# Mutating a minibinder against MmarC6_0221

The target is the UPF0305 protein MmarC6_0221 from Methanococcus maripaludis.

Target sequence: MKSRNFFSKLKEESYDVGIFDLMNAKVYLEKDLTYLPEDYKKGYLEDFFTFFPEVLREIKNKTEEEIEDFEINEEEIKKVDSRICSMGSIGASRDSYEKLVKTVINYLIFINKRPLHALTTRFPGGKQIIEKNGNYYCPIKNAQSNELSICEFCICKDLNEL

Starting binder sequence: SEEKEKRILRILEKALKILKSADSLKKGMRLAEKAAEENEDYTPEEKKAVKDFVKLYGRLNGN

Every structure and binding outcome described here is a computational prediction, not a measurement.

## The first helix and positions outside the interface

The first variant changes the binder's glutamate 13 to lysine, serine 21 to alanine and lysine 27 to glutamate, and predicted affinity decreases. Position 13, in the first helix, only grazes target Phe20 with either side chain, while positions 21 and 27, in the first and second helices, have no consistent partner on the target. The differences appear in the third helix, where binder Arg59 stops packing against target Thr50 and Pro53 and binder Leu60 picks up target Gly18. The loss cannot be assigned to any one mutation, and the starting design remains the incumbent, the best so far and the parent of the next variant.

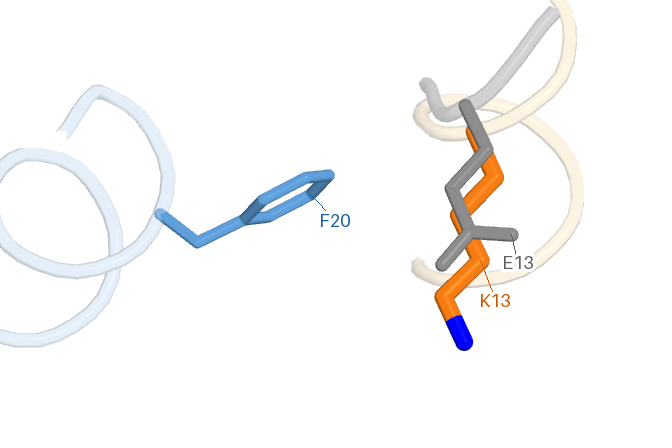
Binder glutamate 13 to lysine beside target Phe20, with the old side chain in gray, the new one in orange and the target in blue. Dashes in these pictures mark polar contacts in a single prediction; the description keeps to bonds found in a majority of the models.

## The third helix along target Glu46 to Arg57

Changing lysine 55 to arginine in the binder's third helix is predicted to be tolerated. Either residue forms a salt bridge with target Glu46. A turn further along, binder Arg59 rearranges, leaving target Pro53 and Glu54 to engage Glu46 and Phe49, and binder Phe53 loses its contact with target Met23. These exchanges appear to balance out, and the mutation is not kept.

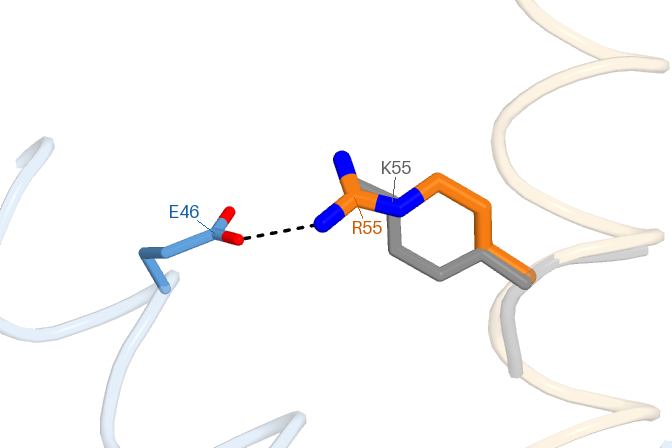
Binder lysine 55 to arginine, shown with target Glu46.

Mutating binder arginine 59 to leucine gives a large predicted gain. The arginine packs against target Thr50 and Pro53, forms a salt bridge with Glu54 and hydrogen bonds through its backbone to Arg57. Leucine keeps the backbone bond and the Pro53 contact, and lies against Glu54 without any charge pairing. A likely reading is that this spot suits a compact, neutral side chain: an exposed salt bridge may not repay the cost of immobilizing and partly desolvating an arginine. The Leu59 variant becomes the incumbent.

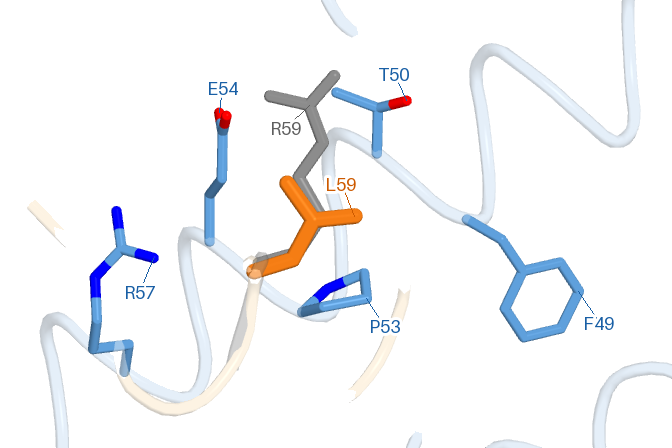
Binder arginine 59 to leucine, among target Phe49, Thr50, Pro53, Glu54 and Arg57.

## The hydrophobic patch around target Ile19

With binder phenylalanine 53 changed to leucine, the modelled interface deteriorates. The ring, projecting from the third helix, spans target Ile19, Phe20 and Met23, whereas leucine reaches only Ile19 and Met23. Nearby, binder Tyr57 comes away from target Ile19, binder Leu60 from target Leu22, and binder Asp52 from its salt bridge with target Lys26. Binder Lys48 does pair with target Glu30, but Asp52 also approaches that like charge. The broad aromatic ring probably helps seat the whole helix, and Phe53 stays.

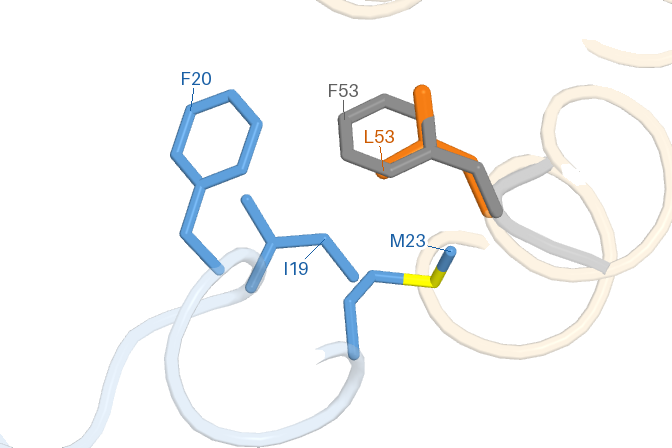
Binder phenylalanine 53 to leucine, facing target Ile19, Phe20 and Met23.

The next variant combines tyrosine 57 to glutamate, leucine 60 to methionine and glycine 62 to alanine, and is predicted to be severely damaging. In the incumbent, binder Tyr57 rests on target Ile19, and binder Leu60 sits among target Leu22, Leu56 and Lys60. Gly62, in the loop after the binder's third helix, makes a backbone hydrogen bond to target Arg57. The variant cannot be placed reliably on the target, so there are no new contacts to interpret. A carboxylate beside Ile19 is a plausible culprit, though the mutations are not separated, and all are discarded.

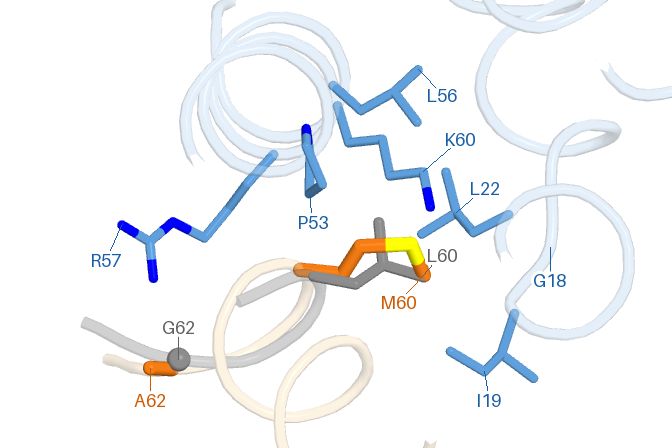
Binder leucine 60 to methionine and glycine 62 to alanine, with target residues including Ile19, Leu22, Leu56, Arg57 and Lys60.

When the binder takes leucine 16 to valine, phenylalanine 53 to tryptophan and glycine 58 to glutamine together, predicted affinity is far lower. Leu16 and Phe53 normally converge on target Phe20 from the first and third helices, while Gly58 just brushes target Arg57. Here too, no trustworthy bound arrangement emerges. Shrinking one partner of Phe20 while enlarging another could spoil the fit, but the glutamine may also contribute. The incumbent is unchanged.

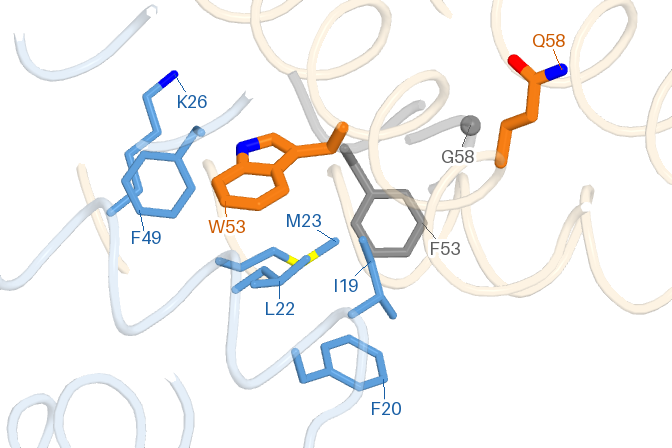
Binder phenylalanine 53 to tryptophan and glycine 58 to glutamine, with target Ile19, Phe20, Leu22, Met23, Lys26 and Phe49.

## The end of the third helix and its loop

Changing binder glycine 62 to tryptophan brings a predicted loss. The backbone hydrogen bond to target Arg57 survives, and the indole finds nothing to pack against. Leaving so large a ring without a partner may be costly, but the contacts themselves do not explain the result. Gly62 is retained.

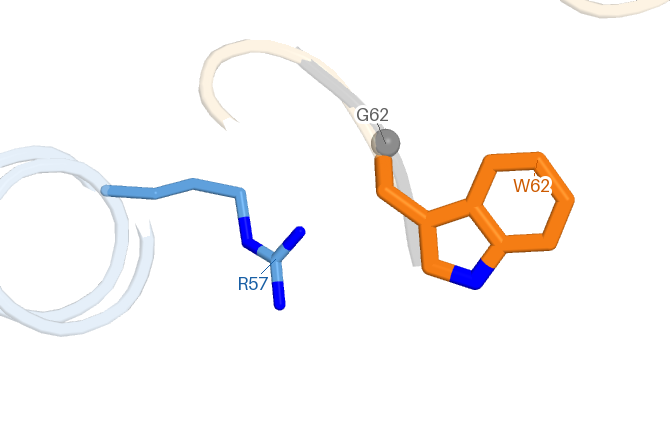
Binder glycine 62 to tryptophan, next to target Arg57.

For binder leucine 59 to tyrosine, predicted affinity is lower. The ring lies against target Phe49, Thr50 and Glu54, giving up leucine's contact with Pro53 and its backbone hydrogen bond to Arg57. Binder Gly62 loses its bond to that arginine as well. The bulkier side chain seems to displace the end of the helix, and the incumbent keeps Leu59.

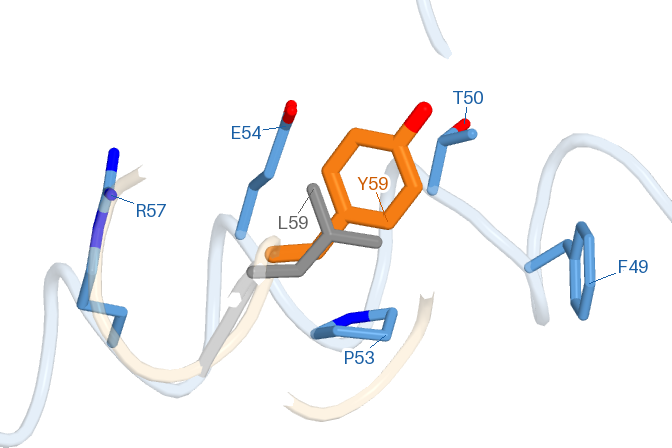
Binder leucine 59 to tyrosine, shown with target Phe49, Thr50, Pro53, Glu54 and Arg57.

Mutating binder glycine 62 to glutamine leaves predicted affinity about where it was. Glutamine preserves the backbone hydrogen bond to target Arg57 and adds some packing against the same residue. The loop evidently does not depend on glycine's unusual flexibility, but the added contact brings no clear benefit and the mutation is not adopted.

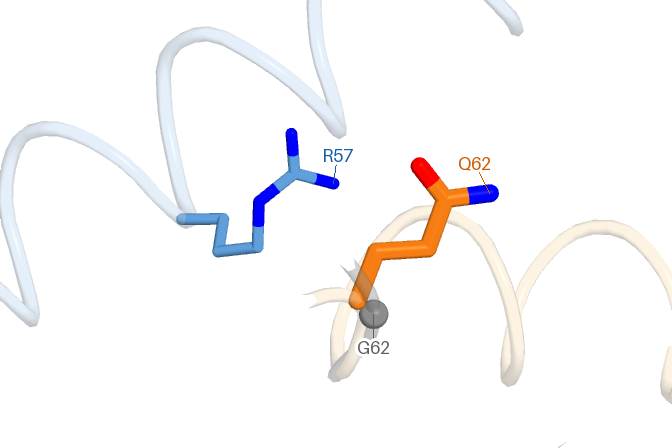
Binder glycine 62 to glutamine, beside target Arg57.

Binder leucine 59 to asparagine is predicted to be tolerated. Asparagine retains the packing on target Pro53 and the backbone bond to Arg57, and adds a hydrogen bond to the backbone of target Phe49. Among other shifts, binder Asp52 and Lys55 settle against Phe49, while binder Leu56 leaves target Met23 and Gly62 loses its hydrogen bond. Since asparagine is polar but close to leucine in size, fit probably matters more at this position than hydrophobicity. Leu59 remains in place.

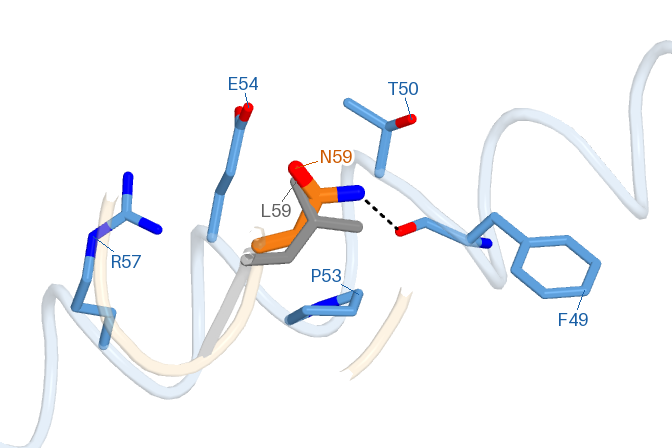
Binder leucine 59 to asparagine, among target Phe49, Thr50, Pro53, Glu54 and Arg57.

A variant with alanine 49 to tryptophan, leucine 59 to serine and leucine 60 to histidine, all in the binder's third helix, shows a large predicted loss. Where Ala49 scarcely reaches target Met23, tryptophan packs against Met23 and Val27. Ser59 touches target Pro53 and bonds to the backbone of target Phe49, but lacks the Glu54 contact and the bond to Arg57. His60 keeps leucine's neighbors and adds a hydrogen bond to target Lys60.

New contacts alone clearly do not ensure a better prediction. A polar imidazole against target Leu22 and Leu56 may be unfavorable, or the tryptophan may shift the helix, but neither idea is tested separately. None of these mutations is carried forward.

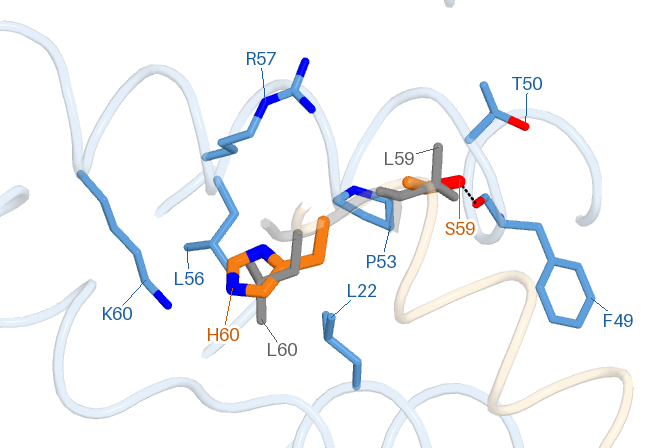
Binder leucine 60 to histidine and leucine 59 to serine, with target residues including Leu22, Phe49, Pro53, Leu56 and Lys60.

## The flanks near target Phe20, Met23 and Arg57

With glutamate 2 to lysine, isoleucine 8 to arginine and glutamate 13 to lysine in the binder's first helix, predicted affinity increases slightly. Position 2 has no stable target contact before or after, Arg8 comes just within reach of target Met23, and position 13 still only skims target Phe20. Such marginal contacts do not account for the gain, which might reflect the helix's more positive charge or the removal of a nonpolar side chain outside the interface. Lys13 also appears in the first variant, with the opposite outcome, and neither variant isolates its effect. All three mutations enter the new incumbent.

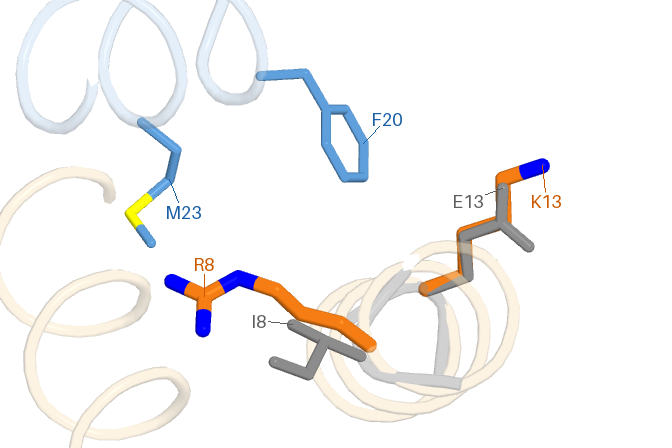
Binder glutamate 13 to lysine and isoleucine 8 to arginine, near target Phe20 and Met23.

On this background, changing binder glycine 62 to glutamate is predicted to be neutral. The glycine now only brushes target Arg57, and glutamate restores the backbone hydrogen bond without forming a salt bridge to it. Elsewhere, binder Lys55 pairs with target Glu46, and binder Leu60 leaves target Lys60 and takes over from binder Tyr57 on target Ile19. With no net advantage, Gly62 stays.

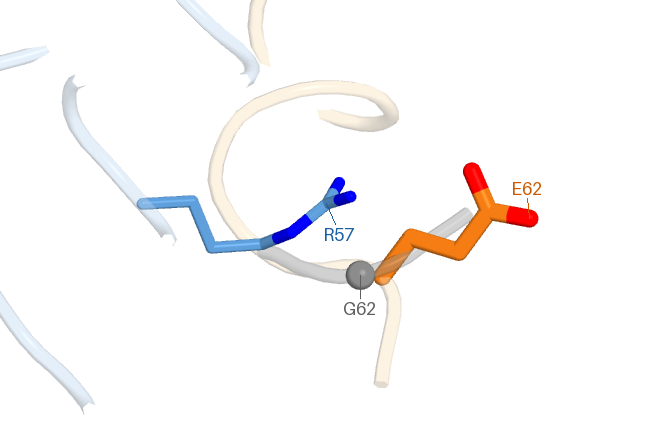
Binder glycine 62 to glutamate, shown with target Arg57.

Predicted affinity hardly moves when binder leucine 9 is mutated to methionine. Both side chains reach from the first helix to target Phe20, suggesting that either nonpolar residue can do the job. The salt bridge from binder Lys55 to target Glu46 appears as that from binder Asp52 to target Lys26 disappears, and binder Leu12 slips off Phe20. The incumbent keeps Leu9.

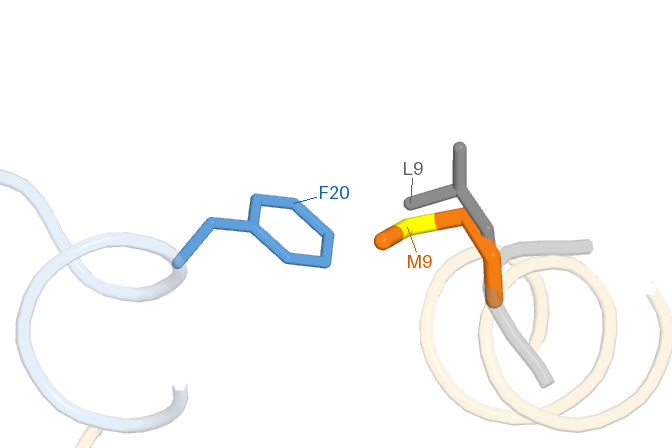
Binder leucine 9 to methionine, against target Phe20.

Binder glycine 62 to glutamine, now made alongside the altered first helix, is predicted to be tolerated. Glutamine again provides a backbone hydrogen bond and packing to target Arg57. In the first helix, binder Leu12 moves from target Phe20 to Met23, and binder Lys13 leans on Phe20. The result matches that on the earlier background, and the variant is set aside.

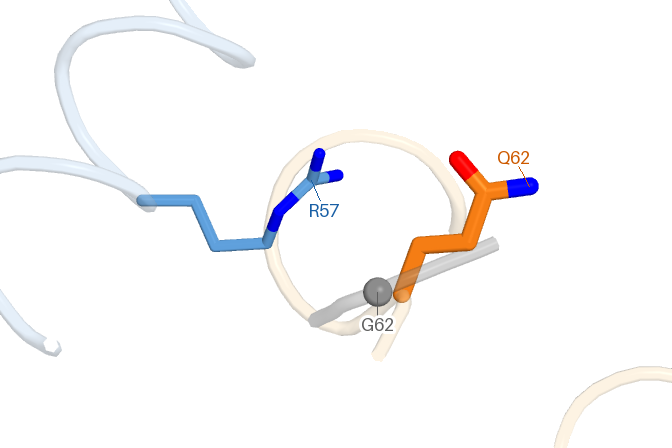
Binder glycine 62 to glutamine, next to target Arg57.

Changing binder tyrosine 57 to phenylalanine gives a slight predicted loss. Only a hydroxyl is removed, yet the ring goes from packing on target Ile19 to making glancing contact. Binder Asp52 and Lys55 gain contact with target Phe49, binder Leu56 reaches target Pro53, and binder Leu60 loses target Lys60. No hydrogen bond from the hydroxyl to the target is seen, so its role may be to position the ring. Tyr57 is retained.

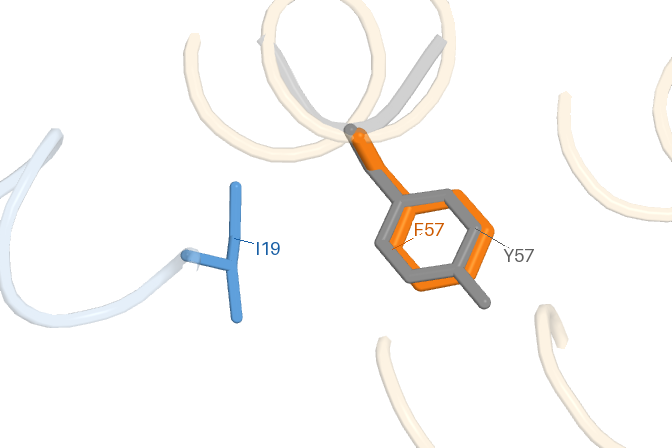
Binder tyrosine 57 to phenylalanine, beside target Ile19.

Mutating binder arginine 8 to phenylalanine is predicted to be damaging. The arginine lightly touches target Met23, whereas the ring makes no lasting target contact. Among the accompanying shifts, binder Asp52 loses its salt bridge with target Lys26 and approaches the like-charged target Glu30, which pairs with binder Lys48. Position 8 appears to lie at the rim, where a nonpolar group gains little from the target, as the original isoleucine's lack of contacts also suggests. Arg8 stays.

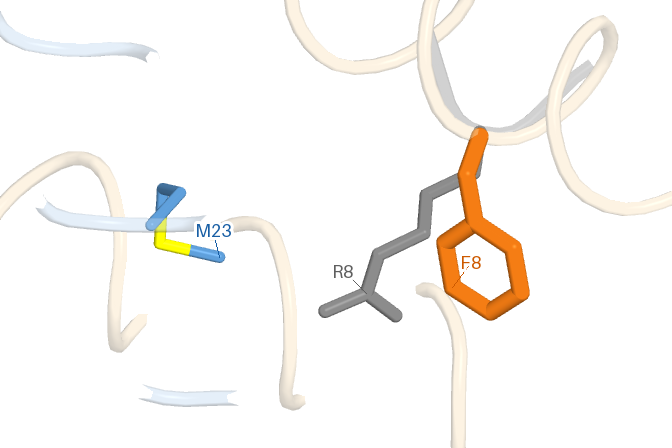
Binder arginine 8 to phenylalanine, near target Met23.

## The edge at target Phe49 and Thr50

When binder lysine 55 is changed to arginine in the current incumbent, the modelled interface improves. The lysine here only grazes target Thr50, while arginine hydrogen bonds to both Thr50 and the backbone of target Phe49, an arrangement suited to the several donors of a guanidinium group. The same mutation is neutral in the starting design, where Arg55 pairs with target Glu46 and binder Arg59 takes the Phe49 backbone. Leu59 may have left that site free, although the first helix also differs between the two backgrounds. Arg55 is carried forward.

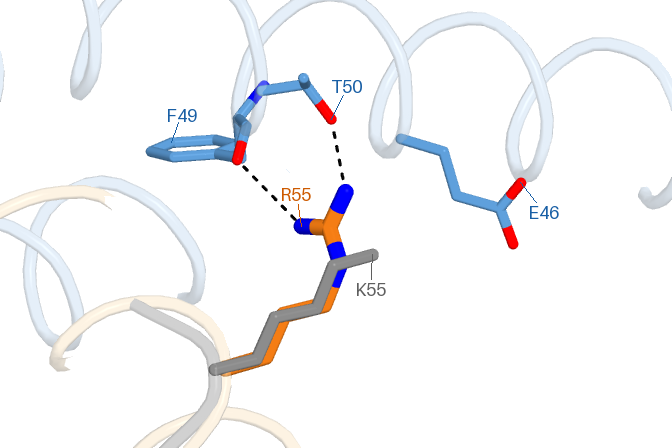
Binder lysine 55 to arginine, with target Glu46, Phe49 and Thr50.

## The whole interface

This variant is the best of the run, with a confidently modelled interface and far higher predicted affinity than the start. It carries glutamate 2 to lysine, isoleucine 8 to arginine, glutamate 13 to lysine, lysine 55 to arginine and arginine 59 to leucine.

Final binder sequence: SKEKEKRRLRILKKALKILKSADSLKKGMRLAEKAAEENEDYTPEEKKAVKDFVRLYGLLNGN

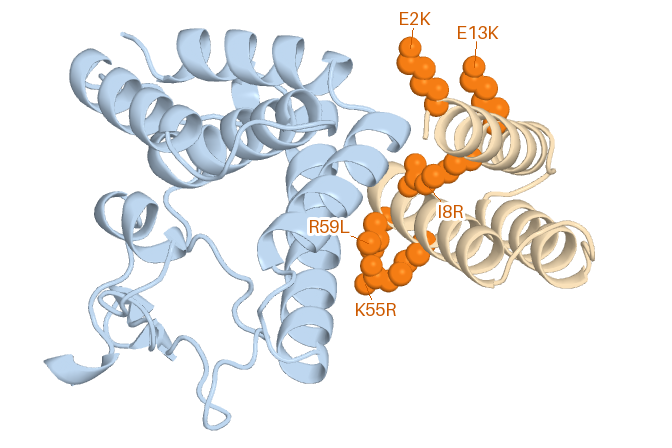
The final complex, with the target in pale blue, the binder in pale orange and the side chains that differ from the start as orange spheres.

The predictions favor a binder that covers target Ile19, Phe20, Leu22 and Met23 with well-fitted nonpolar side chains. At the center, binder position 53 does better with phenylalanine than leucine, and position 57 slightly better with tyrosine than phenylalanine. Binder Leu9 and Leu16 pack against target Phe20, with methionine acceptable at 9. Binder Leu56 and Leu60 extend the patch toward target Phe49 and target Leu56 respectively, though positions 16, 56 and 60 are never mutated alone.

Along the target's stretch from Phe49 to Arg57, the models prefer a medium-sized, uncharged residue at binder position 59, leucine or asparagine. With Leu59 and the altered first helix in place, they favor arginine at 55 to hydrogen bond with target Phe49 and Thr50. Binder position 62 accepts glycine, glutamine or glutamate, its hydrogen bond coming from the backbone.

The predictions argue against arginine or tyrosine at binder position 59, tryptophan at 62 and phenylalanine at 8. They are least favorable to combinations of mutations that alter the size or polarity of several side chains facing the target's hydrophobic patch.